The target was an SCP2 sterol-binding domain-containing protein from an Acidimicrobiia bacterium.

Target sequence: MAVQFLSQEYVAAAQEALDGHAGFQGAIADKELALQFKVTEMPDGGDLAYYVNIADGAAAVGLGELEGSDVTVTNSYDTAVGISKGDLNTQMAFMTGKLKVSGEMAKLMLNIAAITELTNAMSGIETEY

Starting minibinder: NLEARLAKMSEGERAGGLRRYRRLERLMEEFARQQGVKDPTPEQIEEEVDKALPIFDQLMKFHAYMLGLPVVDQ

A model of the two together, with the target as the first chain:
């Protein structure tokens, strides 16, 4: 199920949404952030990785691992489900170690606007389906 | 607030939670120094932590979209 949403087709839709979102494009114009996501214990038993690489006034969304990420977000699939449903508070997930955010924290802090606009751009995809 | 967050944890989780919170504080002290703050006070460090923690909420909202999970306003 979740693996189907992280298909090449979905990644392409995400890429188009980011490319076409003026607020996001404005927020990343002079920023750099290589953001890696890793999900463990997927329903099929495997692990999954995807990334958003912000550089040179653009963002690239892809499956797999970056060769050099600045920040890595790691959690199990069940943790993501719990947070998504509101059953698990994100900040408590961090405190209990269920959500790991590691790497160049300064770069994360400098990209708050871009991260906010990621969510805004993605909400447009759901409306179009 | 650290004390409020620790109070919500089971007793067995609190040592780990404190360790993770203190590590975040150290990273935010480093960030404050990088931004030009000389000798950041505990209050200045806590302000940076209070900015960092909500970023995790935004990351997980984006993450939910990518995984095809519902996105809940919090």
């Amino acid at each position: 199920m979740a693996v189907q949403f992280l298909s090449q087709e979905y990644v392409a839709a995400a890429q188009e949404a980011l490319d076409g979102h003026a607020g996001f494009q404005g927020a990343i114009a002079d920023k750099e952030l290589a953001l890696q996501f890793k999900v463990t214990e997927m329903p099929d038993g495997g692990d999954l990785a995807y990334y958003v690489n912000i550089a040179d006034g653009a963002a690239a969304v892809g499956l797999g691992e970056l060769e050099g990420s600045d920040v890595t977000v790691t959690n199990s699939y069940d943790t993501a489900v719990g947070i998504s449903k509101g059953d698990l508070n994100t900040q408590m997930a961090f405190m209990t170690g269920k959500l790991k955010v590691s790497g160049e924290m300064a770069k994360l802090m400098l990209n708050i606007a871009a991260i906010t606009e990621l969510t805004n751009a993605m909400s447009g995809i759901e409306t179009e389906y | 607030n650290l004390e409020a967050r620790l109070a919500k944890m089971s007793e067995g989780e609190r040592a780990g939670g404190l360790r993770r919170y203190r590590r975040l504080e150290r990273l935010m002290e480093e960030f404050a120094r990088q931004q030009g703050v000389k000798d950041p006070t505990p209050e200045q460090i806590e302000e940076e932590v209070d900015k960092a923690l909500p970023i995790f909420d935004q990351l997980m909202k984006f993450h939910a979209y990518m995984l095809g999970l519902p996105v809940v306003d919090q």

All structures and binding outcomes described here came from computation rather than experiment.

## Variant 1: positions 56 and 60

The starting design served as the template, the best design so far. In its third helix, p.Phe56Met + p.Met60Ile replaced a ring lying against target Phe94 and Val101 and a chain reaching target Ala80, Ile83, Thr90 and Leu99. The pair was predicted to be detrimental to binding, and the template stayed. Met56 kept both partners, but Ile60 lost Ala80 and Leu99, perhaps because a shorter, branched chain could not reach them.

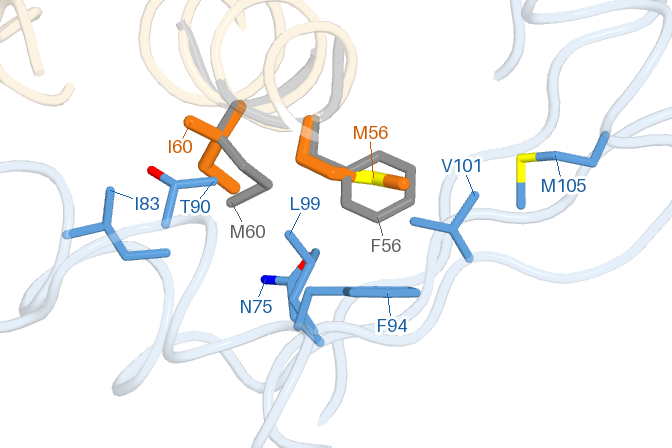
p.Phe56Met + p.Met60Ile near target Ile83, Thr90 and Phe94, with old side chains gray, new ones orange and target residues blue. These views use one predicted model apiece and draw its polar contacts as dashes; the text goes by what most predictions agree on, which may be fewer bonds.

## Variant 2: positions 51, 63 and 66

In p.Lys51Glu + p.His63Phe + p.Met66Phe, binder Lys51 had only grazed the target. His63 had hydrogen-bonded to target Tyr50 and Asn75, and Met66 had nestled among target Leu6, Tyr10, Tyr50 and Met122. Predicted association deteriorated sharply, and the variant was dropped. Phe63 found more neighbors but lost both hydrogen bonds, while Phe66 exchanged Met122 for Val61. Unpartnered polar groups or crowding by the rings may have been responsible.

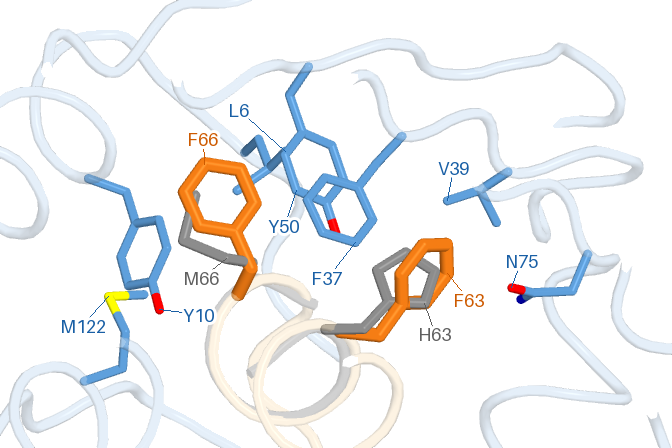
p.His63Phe and p.Met66Phe with target Tyr10, Tyr50 and Asn75.

## Variant 3: position 62

The mutation p.Phe62Ile removed a third-helix ring that touched target Phe37, Tyr50, Val52, Leu118 and Met122. It was modelled as affinity-neutral and was not adopted. Ile62 met Phe37, Leu118 and Thr119, while binder Leu59 gained target Phe37, Val73 and Val101. This repacking may have compensated for the missing ring.

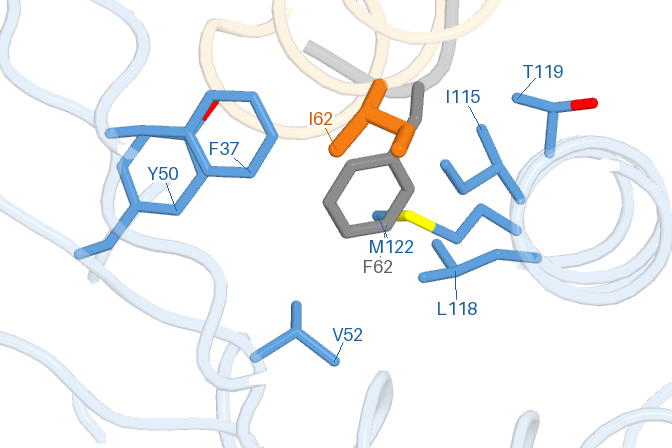
p.Phe62Ile with target Phe37, Tyr50 and Leu118.

## Variant 4: positions 62, 65 and 69

Besides that ring, p.Phe62Gln + p.Tyr65Arg + p.Leu69Phe replaced Tyr65, which lay on target Met122 and Ser123, and the loop residue Leu69, on target Ala80, Val81 and Ser84. The set was predicted to harm binding and was discarded. Arg65 formed a salt bridge with target Glu126 and Phe69 added Tyr77, but Gln62 retained only Leu118. An amide probably suited this hydrophobic site poorly, although backbone hydrogen bonds to target Tyr10 and Ser84 also vanished.

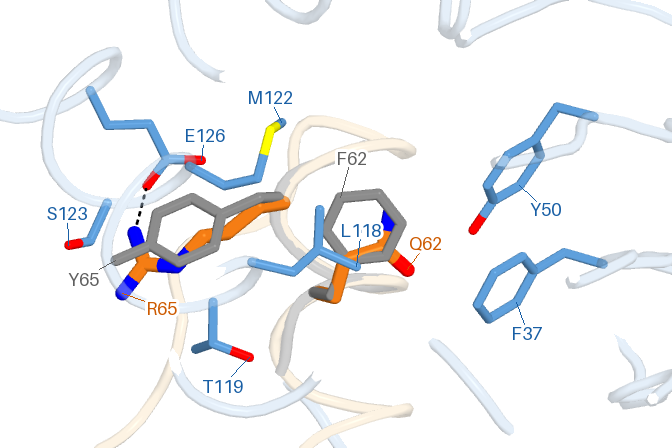
p.Phe62Gln and p.Tyr65Arg with target Leu118, Ser123 and Glu126.

## Variant 5: positions 21, 31 and 53

Before p.Tyr21His + p.Phe31Leu + p.Leu53Gly, second-helix Tyr21 touched target Met95, and Phe31 covered target Ala106, Met109 and Leu110. Third-helix Leu53 met target Gln91 and Phe94. Association seemed to weaken in the model, so the template remained. His21 kept its partner, Leu31 lost Ala106, and Gly53 hardly reached the target. Reduced hydrophobic coverage and glycine's poor helix propensity were both plausible causes.

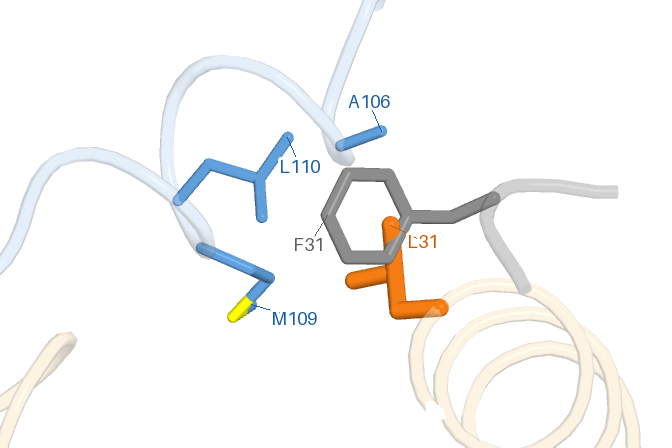
p.Phe31Leu with target Ala106, Met109 and Leu110.

## Variant 6: positions 2 and 48

The pair p.Leu2Phe + p.Glu48Pro altered first- and third-helix residues that merely brushed target Met95 and Met109, respectively. The computed result was a large reduction in affinity, and neither was kept. Phe2 settled on Met95 and Pro48 remained peripheral, so contacts did not explain the loss. Proline, lacking a backbone amide hydrogen, may have disturbed the third helix.

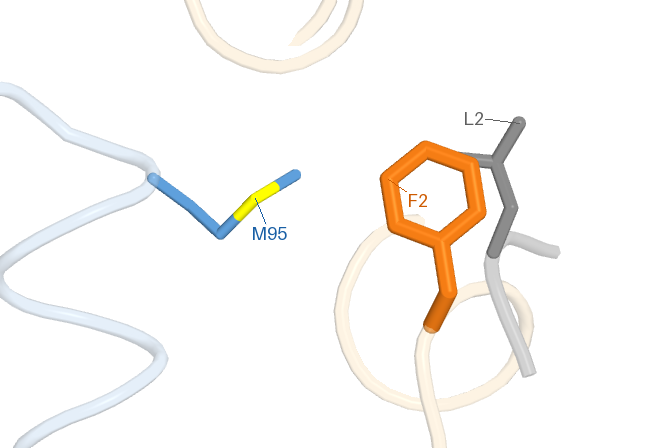
p.Leu2Phe beside target Met95.

## Variant 7: positions 9, 13 and 54

In p.Met9Leu + p.Glu13Pro + p.Pro54Glu, the binder's loop residue Met9 had touched target Met92, Met95 and Thr96, while Glu13 and Pro54 had scarcely met the target. The combination was predicted to be neutral for binding and was set aside. Leu9 retained only Met92, and the other two made no lasting contact. Binder Leu6 picked up Met95, possibly offsetting the loss.

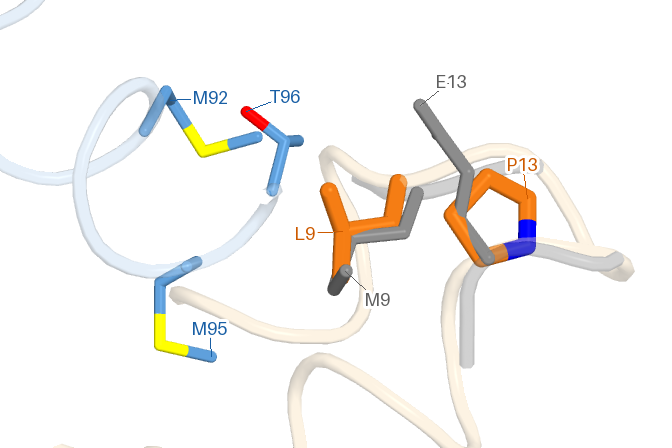
p.Met9Leu and p.Glu13Pro near target Met92, Met95 and Thr96.

## Variant 8: positions 24, 59 and 70

With p.Leu24Val + p.Leu59Ser + p.Pro70Gly, the binder gave up Leu24, on target Phe94; Leu59, among target Leu35, Leu108 and Ile115; and Pro70, whose backbone hydrogen-bonded to target Ser84. Modelled association deteriorated, leaving the template in place. Val24 kept Phe94 and added Met109, but Ser59 barely reached its neighbors and Gly70 let go. Serine probably underfilled a hydrophobic pocket, though a looser loop could also have contributed.

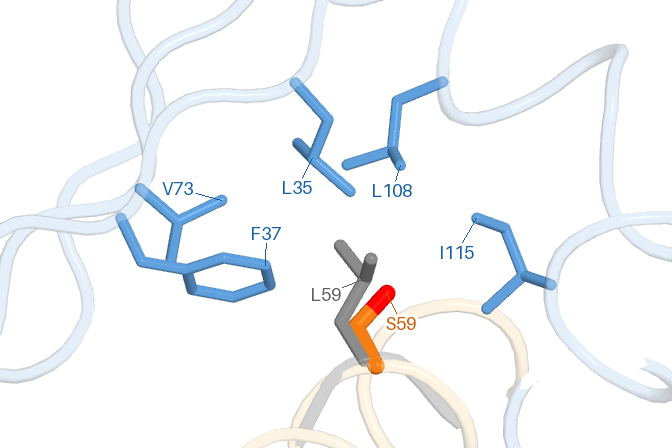
p.Leu59Ser with target Leu35, Leu108 and Ile115.

## Variant 9: positions 20 and 61

The mutations p.Arg20Ile + p.Lys61His replaced a second-helix arginine that hydrogen-bonded to the backbone of target Met95 and a third-helix lysine resting on target Thr119. The change was computed to be affinity-neutral and was not retained. Ile20 lay against Phe94 and Met95, and His61 kept Thr119. Nonpolar packing may have substituted for the arginine's hydrogen bond.

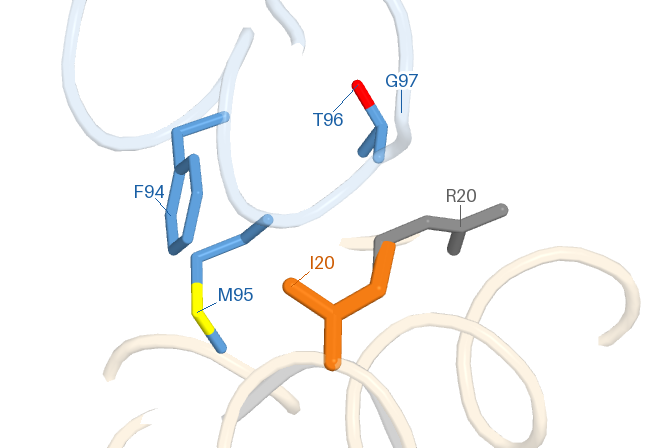
p.Arg20Ile with target Phe94, Met95 and Thr96.

## Variant 10: positions 9 and 28

In p.Met9Leu + p.Met28Trp, the loop methionine beside target Met92, Met95 and Thr96 changed along with second-helix Met28, which touched target Met105 and Met109. The pair was predicted to be strongly detrimental and was rejected. Neither new residue held a steady contact. Since Leu9 had been tolerated in variant 7, the likelier cause was a tryptophan too bulky for the methionine's place.

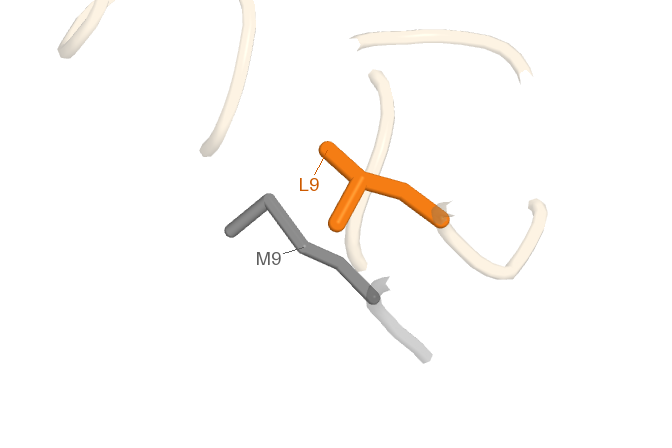
p.Met9Leu, with the old binder laid onto the new pose and no target residue near enough to draw.

## Variant 11: position 31

Here p.Phe31Leu alone replaced the ring over target Ala106, Met109 and Leu110. Predicted association declined, and the template kept phenylalanine. Leu31 touched the same residues, but binder Leu24 lost target Phe94 and binder Met28 lost target Met105. The larger ring may have helped seat the whole second helix.

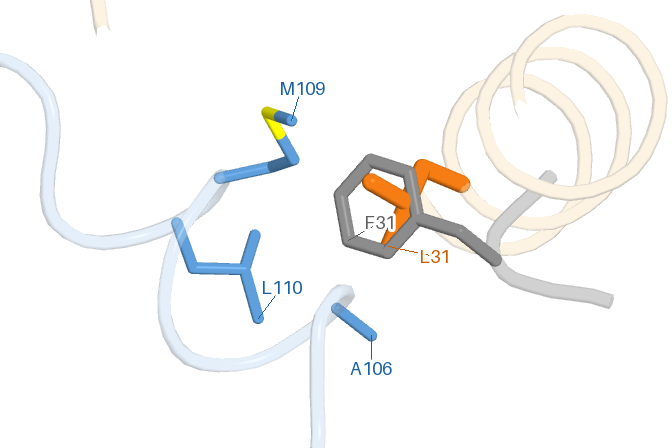
p.Phe31Leu against target Ala106, Met109 and Leu110.

## Variant 12: positions 59 and 65

The pair p.Leu59Met + p.Tyr65Lys changed the leucine among target Leu35, Leu108 and Ile115 and the tyrosine on target Met122 and Ser123. It was expected to be affinity-neutral and was not carried forward. Met59 reached Leu35, Val73, Val101 and Leu108, apparently filling the pocket as serine had not. Lys65 preserved Met122 and the backbone hydrogen bond to target Tyr10, suggesting that the ring was dispensable.

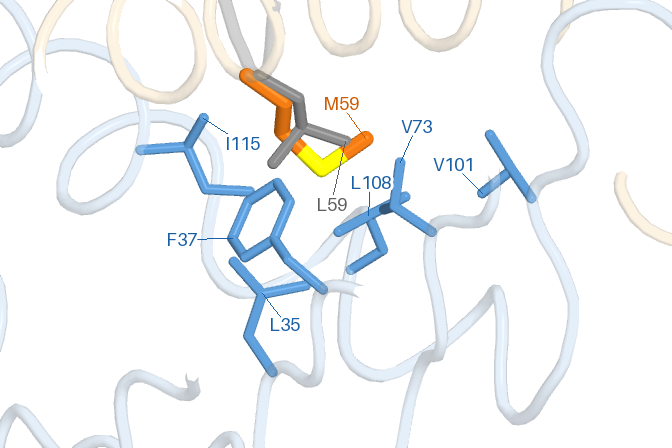
p.Leu59Met with target Leu35, Val73, Val101 and Leu108.

## Variant 13: positions 5 and 57

Before p.Arg5Ser + p.Asp57His, first-helix Arg5 hydrogen-bonded to target Gln91, and third-helix Asp57 to both Thr90 and Gln91. The pair was predicted to benefit binding and became the template. Ser5 touched target Met95, while His57 both hydrogen-bonded to Thr90 and rested against it. Binder Phe56 also gained target Met105 and Leu108. Closer packing with fewer charges to desolvate may have helped, but neither mutation was tested alone.

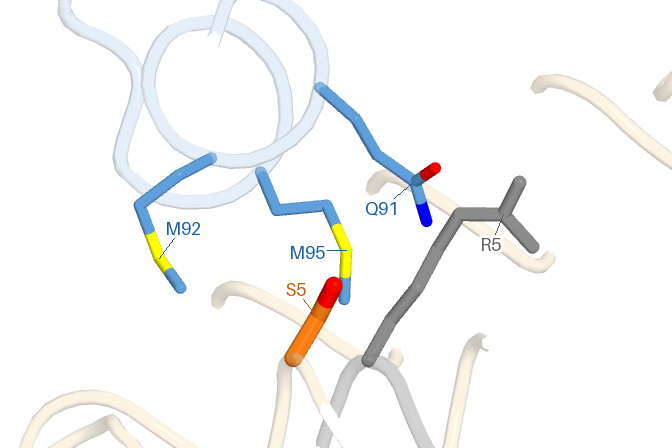
p.Arg5Ser near target Gln91, Met92 and Met95.

## Variant 14: position 62

On the new template, p.Phe62Ile replaced a ring contacting target Phe37, Val52, Leu118 and Met122. Association seemed to improve in the model, and the mutation was kept. Ile62 touched Phe37, Leu118, Thr119 and Met122, the last of which it had missed in variant 3. Binder Leu59 again gained target Val73 and Val101. The value of the smaller side chain apparently depended on the surrounding sequence.

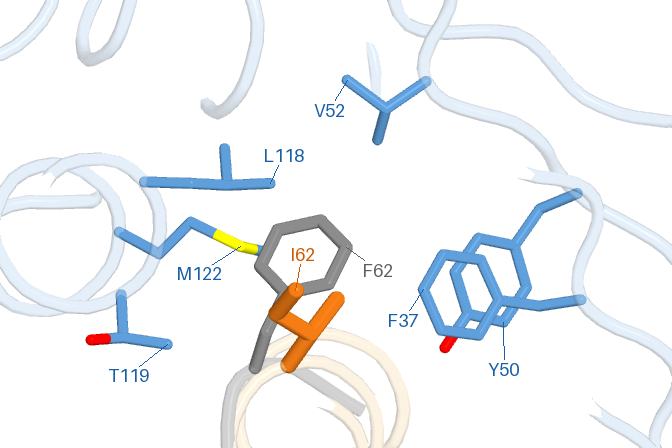
p.Phe62Ile with target Phe37, Leu118, Thr119 and Met122.

## Variant 15: position 27

The mutation p.Leu27Asp replaced a second-helix leucine lying on target Met105. It was modelled as affinity-neutral, and the template stood. Asp27 still touched Met105, so this position may have been exposed enough to keep a carboxylate hydrated.

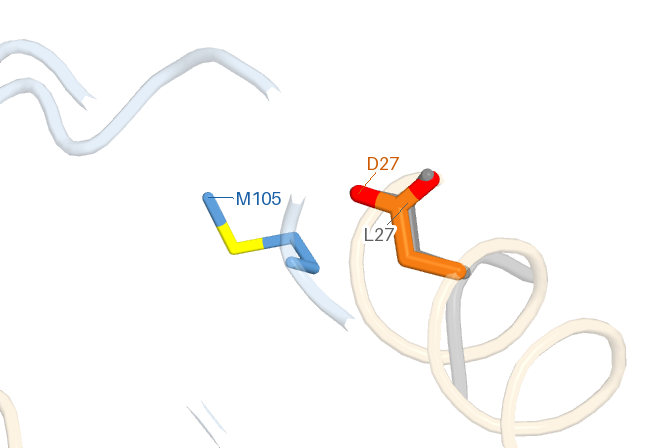
p.Leu27Asp beside target Met105.

## Variant 16: position 55

In the third helix, p.Ile55Val shortened a side chain that met target Leu108, Ile112 and Ile115. It was predicted to be neutral for binding and was not adopted. Val55 lost only Ile115, and its similar branched shape probably preserved the packing that mattered.

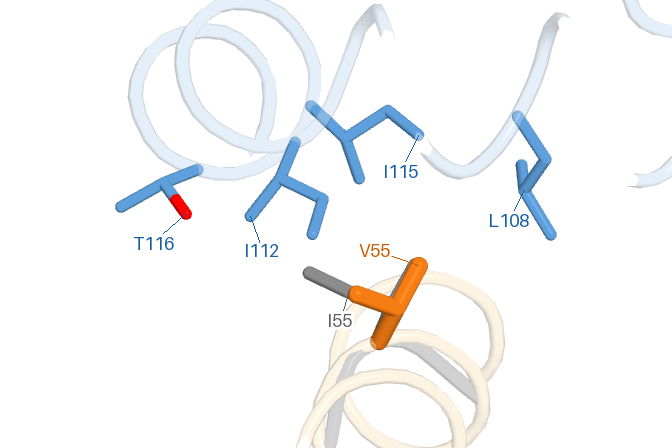
p.Ile55Val with target Leu108, Ile112 and Ile115.

## Variant 17: positions 4, 27 and 47

The set p.Ala4Glu + p.Leu27Asp + p.Glu47Val changed the leucine on target Met105 and two binder residues without stable target contacts. Computed association held, and the template was unchanged. Asp27 again kept Met105, while Glu4 and Val47 stayed clear of the target, which likely explained their tolerance.

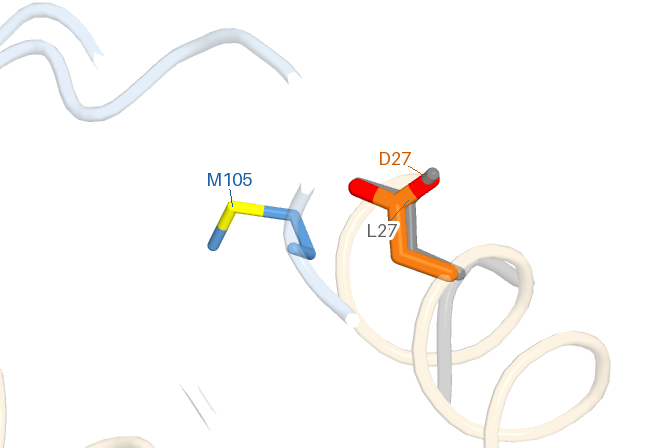
p.Leu27Asp next to target Met105.

## Variant 18: positions 5, 27 and 63

In p.Ser5Trp + p.Leu27Asp + p.His63Gln, binder Ser5 had touched target Met95 and, in the template's model, hydrogen-bonded to Gln91. Leu27 had lain on target Met105, and His63 had met target Phe37 and hydrogen-bonded to Tyr50 and Asn75. The change was predicted to enhance affinity and was adopted. Trp5 spread across Gln91, Met92 and Met95, and Asp27 kept Met105. Gln63 touched Val39 and, unlike phenylalanine, preserved both hydrogen bonds. As Asp27 alone had been neutral, the gain probably came from Trp5, Gln63 or both.

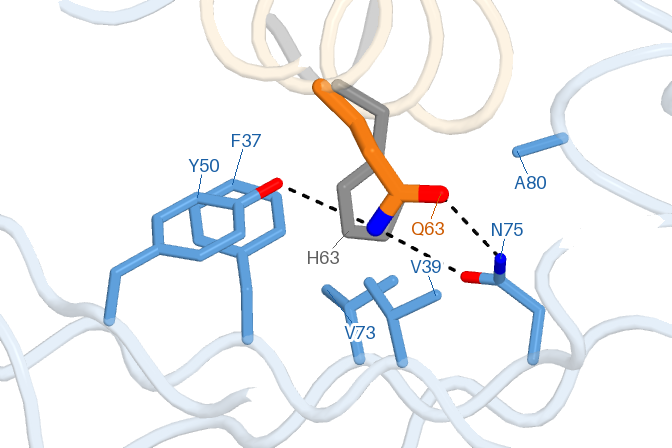
p.His63Gln with target Val39, Tyr50 and Asn75.

## What the predictions favor

Variant 18 was the best design overall, with a confidently modelled interface and far better predicted binding than the start. It carried p.Arg5Trp + p.Leu27Asp + p.Asp57His + p.Phe62Ile + p.His63Gln.

Final sequence: NLEAWLAKMSEGERAGGLRRYRRLERDMEEFARQQGVKDPTPEQIEEEVDKALPIFHQLMKIQAYMLGLPVVDQ

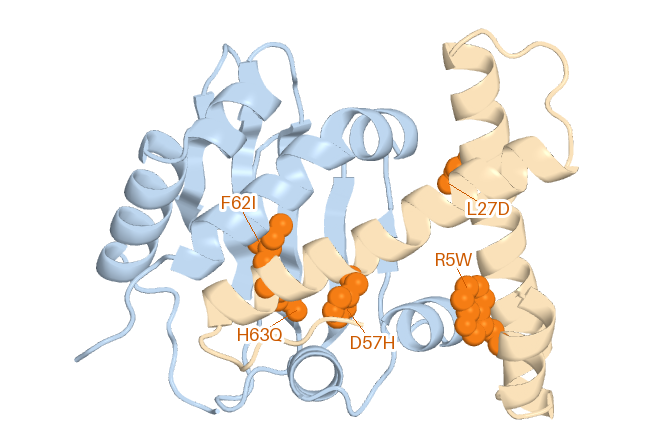
The final complex, with the target pale blue, the binder pale orange and side chains differing from the start as orange spheres.

The predictions favored a largely hydrophobic third helix, with binder Ile55, Phe56, Leu59, Met60, Ile62 and Met66 carrying the interface. Valine was tolerated at 55 and methionine at 59. Polar partners belonged at specific sites: glutamine or histidine at 63 for target Tyr50 and Asn75, and histidine at 57 for target Thr90. Outside that helix, the models favored Met28 and Phe31 against target Met109, and Trp5 over target Met92 and Met95. Binder positions 4, 27 and 47 were permissive.

Shrinking Phe31 to leucine was unfavorable by itself. Other choices to avoid were inferred from combined mutations: polar residues at 59 or 62, phenylalanines at 63 and 66, tryptophan at 28, methionine at 56 paired with isoleucine at 60, and proline at 48 or glycine at 53.